Ferrous iron transport protein A is a small protein associated with iron uptake in microbes. The site considered here spans an exposed stretch of β-strand, a neighbouring patch of helix and the loops nearby, and the binder is a nanobody of 121 residues.

Target sequence: MSNRAEKMKKILNQMRYGEKGRIVEIKTTGLRAKLMGMNIRIGKEVKMLAKQPLKGPVAIEVENAQTSLSQEMAKQIVVEV

Starting nanobody: QVQLQESGGGLVQPGGSLRLSCAASGFTGSIAIMSWVRQAPGEGREWVSFIRTSNGKIYYADSVKGRFTIARDNVKNTLYLLMDSLKSDDTAVYYCAKGVPVAEGISRIYWGQGTQVTVSS

The two are predicted to dock like this:
């Protein structure tokens, strides 16, 4: 077997500061609908800008717009890095 | 449009004090989360403190508890961070940020340009 290309998936709140990833899944339909109005959807690149230590909100950037998400919501977003 | 302008940074010796100010303009809404967020060289941004304007609830990062105080002047529409007992680890650019709720658990964030705080070794 040749080497497989390795693609890392993680939930959004596990991204390190400055890390970029592509959104591949948003786990709940309600969250997906809310985020679509903000141009945050599957296929978009996301950059981690800031995390509050221990369960605080995260700040992300998508296409030059910056949004804060609760940890609960960030855990529902899967990114591929 | 929404504008945030920080001031009050500078060079200070360990154990010293500074007061940062953030003048806000272009906002008409009363519901927001006003924050101080810092970024040290080569690091990500860290939330230092915030205040929720609707009920006055305040948060401090463990790293600054007991040393920093966030305060807000509603008349002047100005956010302050009173910094005491400064340490070299506090050296960073300090940003004022305003989070305006757009849905439950989701806010649009506006940032200032930042003010440099340097605590000498």
């Amino acid at each position: 077997m040749s080497n497989r290309a390795e693609k890392m998936k993680k939930i959004l709140n596990q991204m390190r500061y400055g890390e970029k990833g592509r959104i591949v899944e948003i786990k709940t339909t309600g969250l997906r609908a809310k985020l679509m109005g903000m141009n945050i959807r599957i296929g978009k690149e996301v950059k981690m800008l800031a995390k509050q230590p221990l369960k605080g909100p995260v700040a992300i950037e998508v296409e030059n717009a910056q949004t804060s998400l609760s940890q609960e919501m960030a855990k529902q977003i899967v990114v591929e890095v | 449009q929404v504008q945030l302008q920080e001031s009050g940074g500078g060079l200070v010796q360990p154990g010293g004090s500074l007061r940062l100010s953030c003048a806000a303009s272009g906002f008409t809404g009363s519901i927001a989360i006003m924050s101080w967020v810092r970024q040290a060289p080569g690091e990500g941004r860290e939330w230092v403190s915030f205040i929720r304007t609707s009920n006055g609830k305040i948060y401090y990062a463990d790293s600054v508890k007991g040393r920093f105080t966030i305060a807000r002047d509603n008349v002047k529409n100005t956010l302050y961070l009173l910094m005491d007992s400064l340490k070299s680890d506090d050296t960073a650019v300090y940003y004022c940020a305003k989070g305006v709720p757009v849905a439950e658990g989701i806010s649009r964030i506006y940032w200032g340009q930042g003010t440099q705080v340097t605590v000498s070794s």

Residues are numbered sequentially along each chain, not by an antibody scheme. All the structures and outcomes here come from a computer model, and none is measured in the lab.

At the start, the nanobody's CDR3 loop lies along the target strand, with backbone hydrogen bonds from its G105, S107 and I109 to the target's S70, S68 and Q66. Each step makes a mutation in the working design, the best so far, and is judged against it.

What does I109T do? In CDR3, I109 rests its side chain against the target's A59, Q66, T67 and S68. The result is a predicted loss, and the model cannot place the variant with confidence. Threonine is smaller and more polar, so it may cover this surface less well.

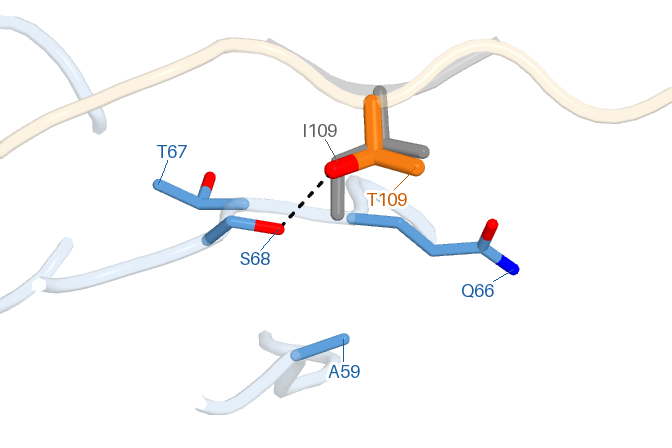
I109T beside target A59, Q66, T67 and S68, with the old side chain gray, the new one orange and target residues blue. These views use one predicted model apiece and draw its polar contacts as dashes; the text counts only contacts that most of the models share.

How does R108N fare next door? R108 makes a hydrogen bond to the target's T67. This variant ranks worse and has no reliable pose. The much shorter asparagine may be unable to reach the same partner.

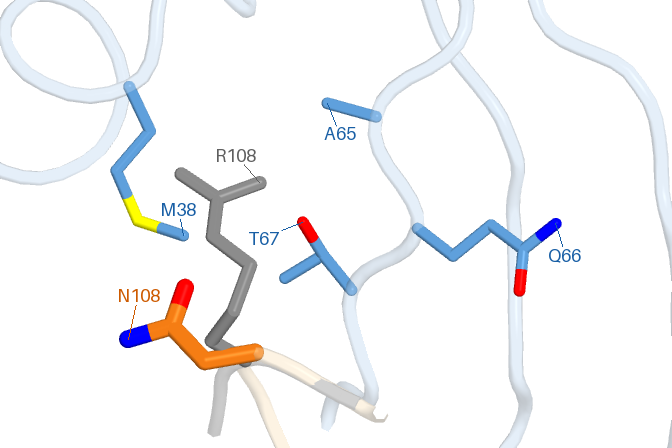
R108N laid onto the earlier design's pose, near target M38, A65, Q66 and T67.

What happens with I106N? I106, also in CDR3, nestles among the target's K34, M38, L69 and M73. By the model, the mutant is less likely to bind, and its placement is uncertain. A polar amide is probably a poor match for such greasy surroundings.

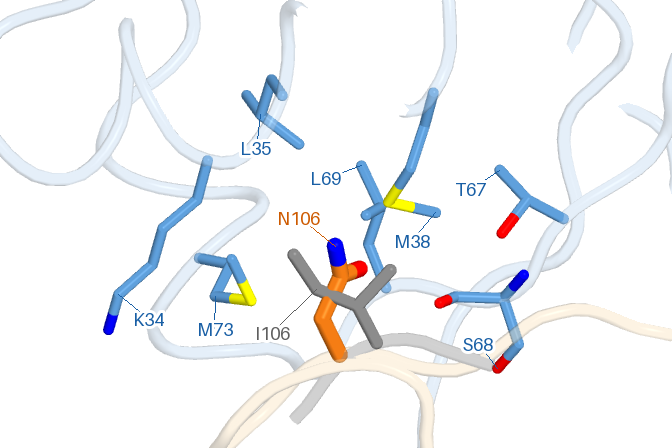
I106N among target residues including K34, M38, L69 and M73.

What about I33Q, over in CDR1? I33 has no consistent contact with the target. The mutation brings a predicted gain and joins the working design. Q33 just grazes the target's Q52, while in CDR3, A103 picks up target K34 and I106 loses target M73. A polar side chain plausibly suits the neighbourhood of Q52, though the shift in CDR3 may also contribute.

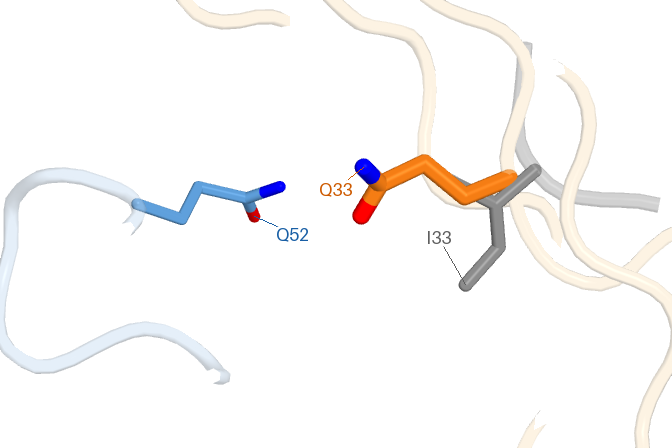
I33Q beside target Q52.

How does I109Q compare on this background? I109 still lies against the target's A59 and Q66 through S68. The ranking is about level, so isoleucine stays. Q109 keeps the backbone bond and contact with Q66 but gives up the others. Evidently a polar residue can be tolerated here, perhaps when it is longer than threonine, although that mutation was made in a different design.

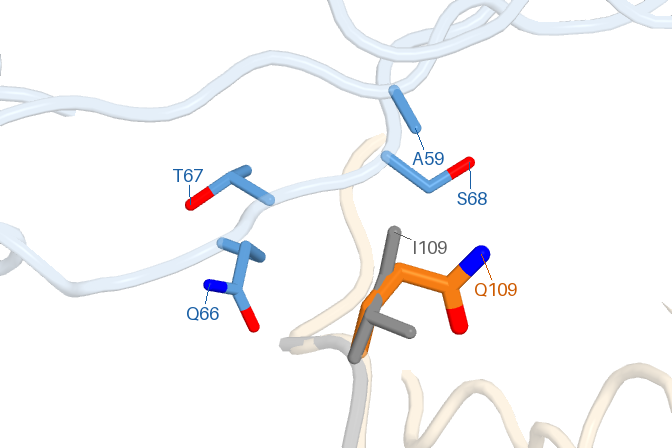
I109Q with target A59, Q66, T67 and S68.

Does Y59F make a difference? Y59, in CDR2, leans on the target's loop residues P53 and L54. The prediction hardly moves, and tyrosine is kept. F59 retains P53 but not L54, and the nanobody's W111 loses a hydrogen bond to target Q66. The tyrosine hydroxyl appears dispensable.

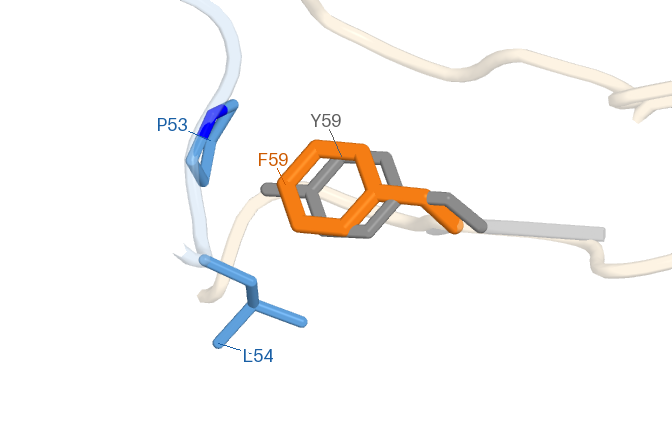
Y59F next to target P53 and L54.

And R52Y, in the same loop? The nanobody's R52 only brushes the target's Q52 and P57. The variant ranks about the same and is set aside. Y52 makes glancing contact with target Q52, suggesting a position too peripheral for this swap to matter.

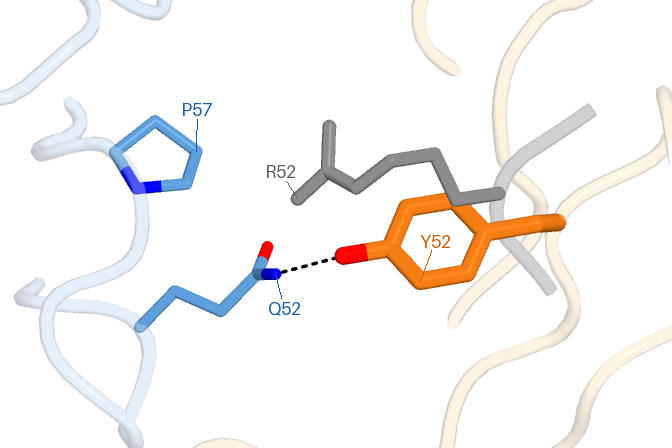
R52Y near target Q52 and P57.

What comes of I106W? In the working design, I106 sits against the target's L35, M38 and L69. The predicted loss is large, and no dependable pose emerges. Tryptophan is hydrophobic but probably too bulky. Together with the asparagine result, this suggests that both size and polarity matter here.

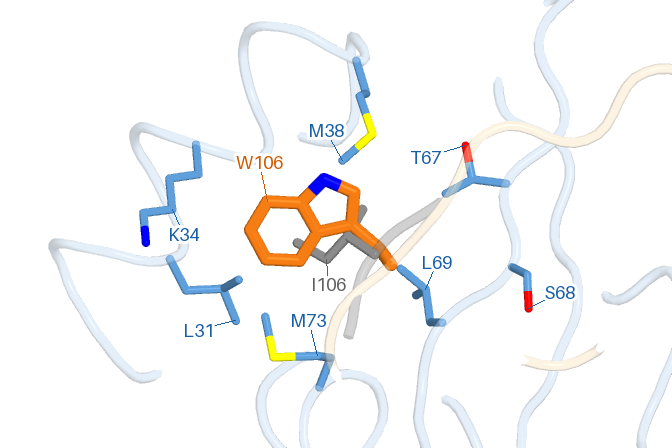
I106W among target residues including L31, K34, M38 and L69.

Where does S107Y land? In CDR3, S107 pairs with the target's S68 through its backbone. There is no clear predicted change, so serine remains. Y107 keeps that bond and adds side-chain contact with S68. Elsewhere, I106 regains target M73, while Y59 loses target P53 and L54, so the gains and losses may cancel.

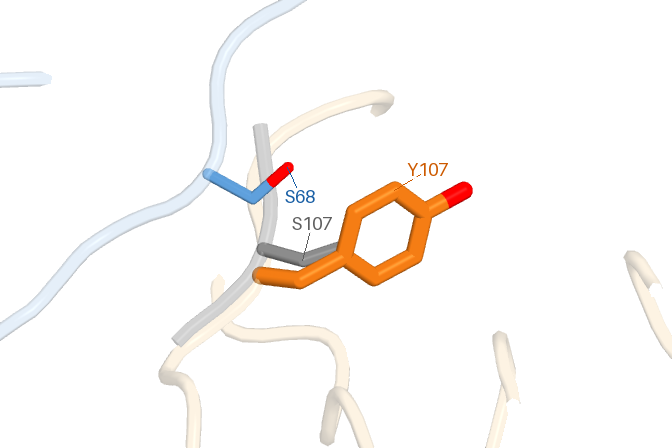
S107Y beside target S68.

What is the effect of G99T? G99, near the start of CDR3, makes no lasting contact with the target. The mutant ranks better and becomes the working design. T99 has no steady contact either, and I109 loses its packing against target Q66, so the contacts do not explain the gain. One possibility is that replacing a flexible glycine steadies the loop.

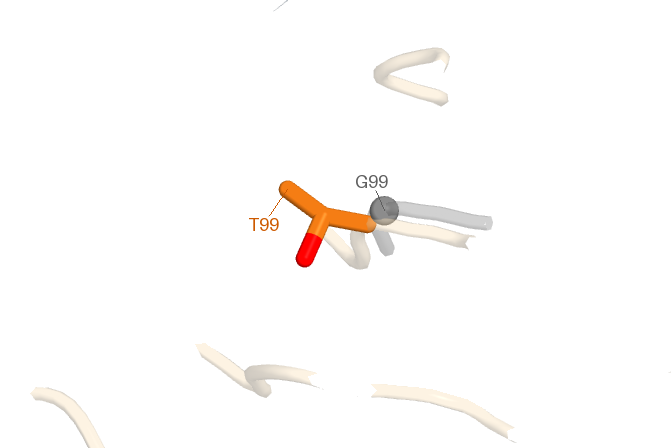
G99T, with no target residue close enough to be drawn.

How does the model take I109L? I109 now touches the target's A59, T67 and S68, with its backbone bonded to Q66. The new design is more likely to bind, by the model, and is carried forward. L109 keeps the backbone bond, A59 and T67, and trades contact with S68 for Q66. Leucine branches farther from the backbone than isoleucine does, which may fit this surface better.

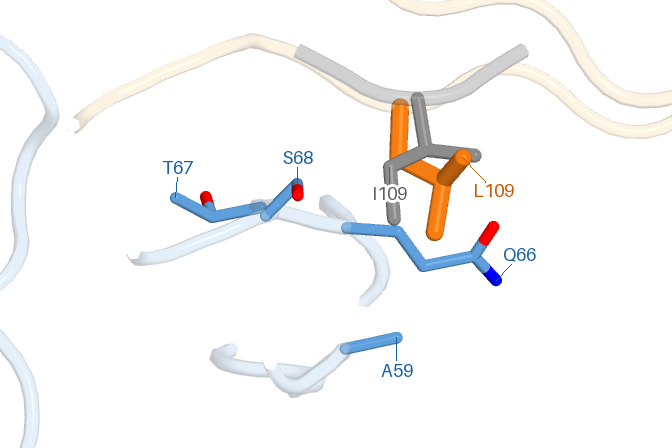
I109L against target A59, Q66, T67 and S68.

What if Q33I restores the original CDR1 residue? By now Q33 forms a hydrogen bond with the target's Q52. The reversal ranks far worse. Isoleucine makes no stable contact and its side chain cannot hydrogen-bond, which supports the idea that this polar link matters.

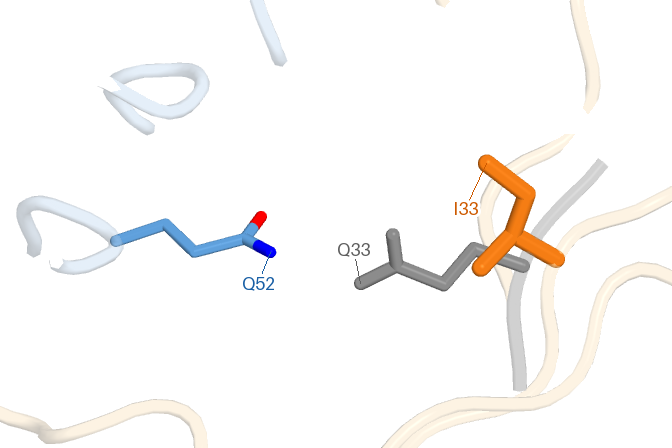
Q33I beside target Q52.

What does Q33E do in the same spot? It puts an acid in place of the amide that bonds to the target's Q52. The two designs rank roughly alike, and glutamine stays. E33 also hydrogen-bonds to Q52, so the bond seems to count for more than the charge.

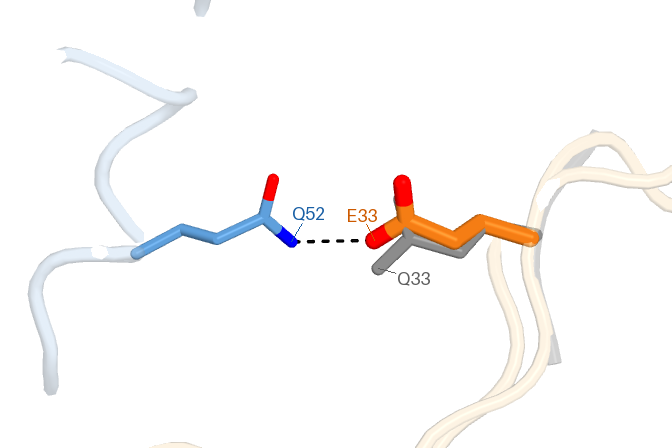
Q33E beside target Q52.

How does L109V turn out? L109 covers the target's A59, Q66 and T67. Valine gives a predicted loss. It keeps the backbone bond and touches Q66 through S68, but no longer reaches A59. The nanobody's A103 and I106 also lose target K34 and L35, respectively, hinting that the shorter side chain changes how the loop sits.

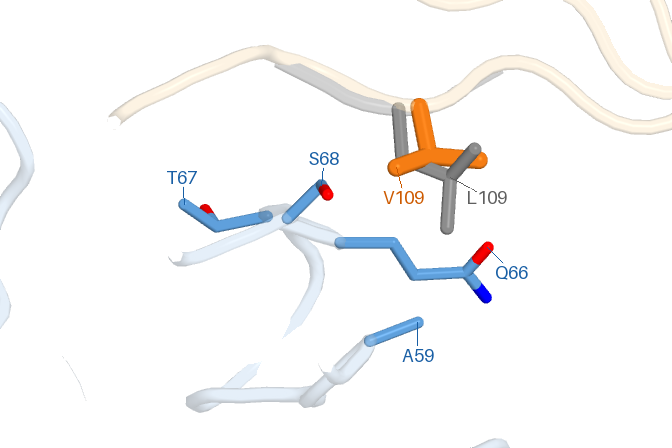
L109V with target A59, Q66, T67 and S68.

What follows from G105K? G105, in CDR3, makes a backbone hydrogen bond to the target's S70. The model finds this variant far less likely to bind. Yet K105 keeps the bond, touches target S70 and M73, and forms a salt bridge with E72. R108 bonds to target T67, and I106 exchanges target L35 for M73. These contacts do not readily explain the loss; the loop may need glycine's small size or backbone freedom.

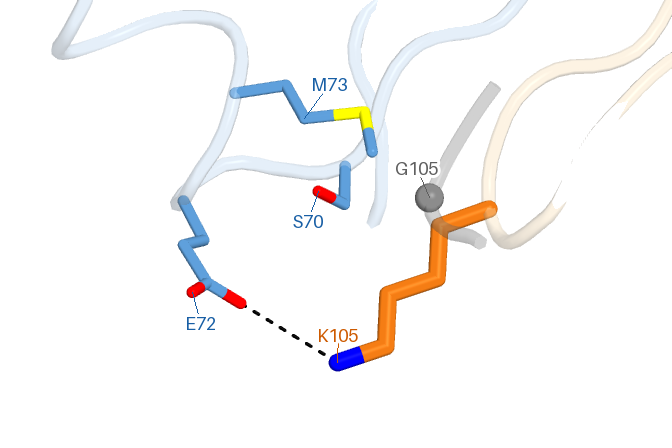
G105K near target S70, E72 and M73.

Where does L109F rank? It replaces the leucine lying against the target's A59, Q66 and T67 with an aromatic residue. It ranks worse, although F109 keeps those contacts and the backbone bond and adds S68. The nanobody's R108 and W111 also gain target M38 and L49, respectively. The ring may fit less comfortably than leucine, but the contacts alone do not show why.

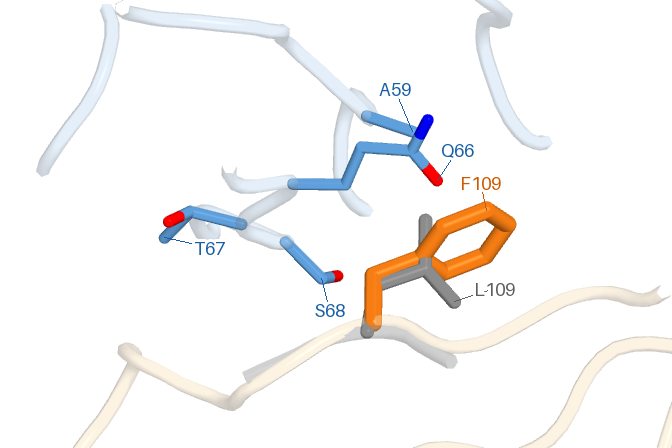
L109F against target A59, Q66, T67 and S68.

What about I106D? I106 is now surrounded by the target's L31, K34, L35, M38 and L69. A large predicted loss follows, with no trustworthy pose. Burying a charge among mostly nonpolar side chains is probably costly, even with a lysine nearby.

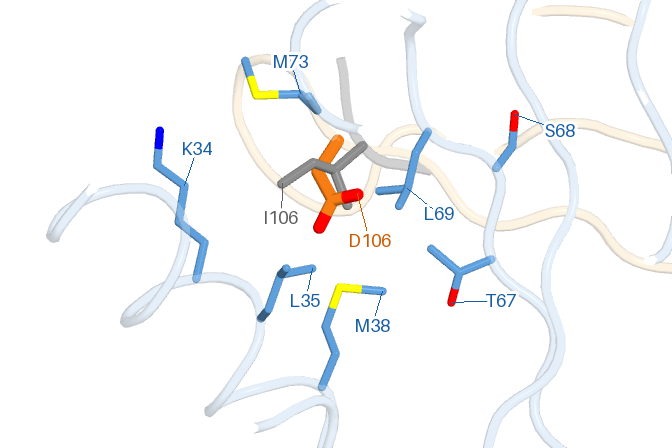
I106D laid onto the earlier design's pose, near target residues including K34, L35, M38 and L69.

Does E104P change anything? E104, in CDR3, makes only faint contact with the target's M73. The ranking is essentially unchanged, and glutamate is retained. P104 touches M73 just as lightly, so the acidic side chain appears to contribute little.

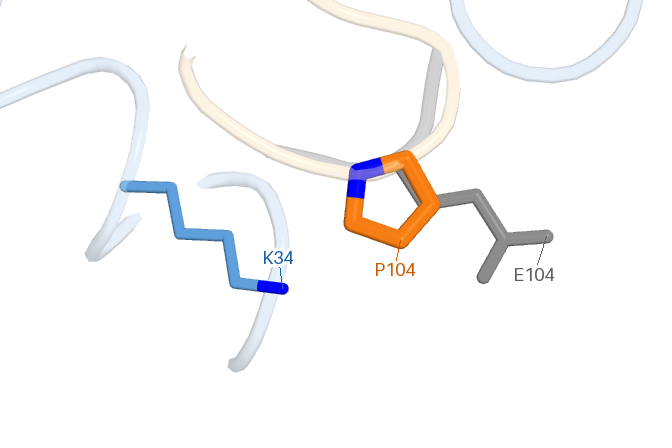
E104P near target K34.

The best design is I33Q/G99T/I109L. It ranks far better than the starting nanobody, and the model is moderately confident in its interface.

Final sequence: QVQLQESGGGLVQPGGSLRLSCAASGFTGSIAQMSWVRQAPGEGREWVSFIRTSNGKIYYADSVKGRFTIARDNVKNTLYLLMDSLKSDDTAVYYCAKTVPVAEGISRLYWGQGTQVTVSS

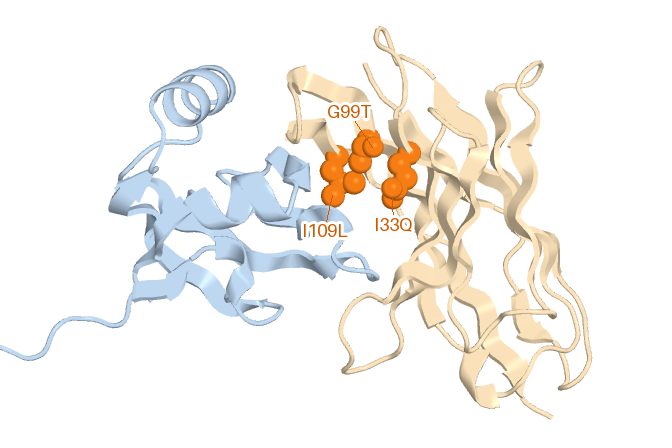
The final complex, with the target pale blue, the nanobody pale orange and the side chains that differ from the start as orange spheres.

For this target, the predictions favor a CDR3 whose backbone pairs with the target's Q66, S68 and S70, with well-fitted aliphatic side chains alongside. At binder position 106, isoleucine suits the hydrophobic patch around target L35, M38 and L69. At 109, leucine does best of the residues tried, lying across target A59, Q66 and T67. Glycine is preferred to lysine at 105, and threonine to glycine at 99, possibly for the sake of loop shape.

Outside CDR3, the model favors glutamine or glutamate at binder position 33 to hydrogen-bond with target Q52. The binder's aromatic W47, F50 and Y59 cover the target stretch from A50 to L54, and its W111 rests on target Q66. Binder positions 52, 59, 104 and 107 each tolerate the swap tried, without benefit. The predictions argue against polar, charged or oversized residues at 106, threonine, valine or phenylalanine at 109, asparagine at 108 and isoleucine at 33. They also warn against choosing a mutation simply because it adds contacts.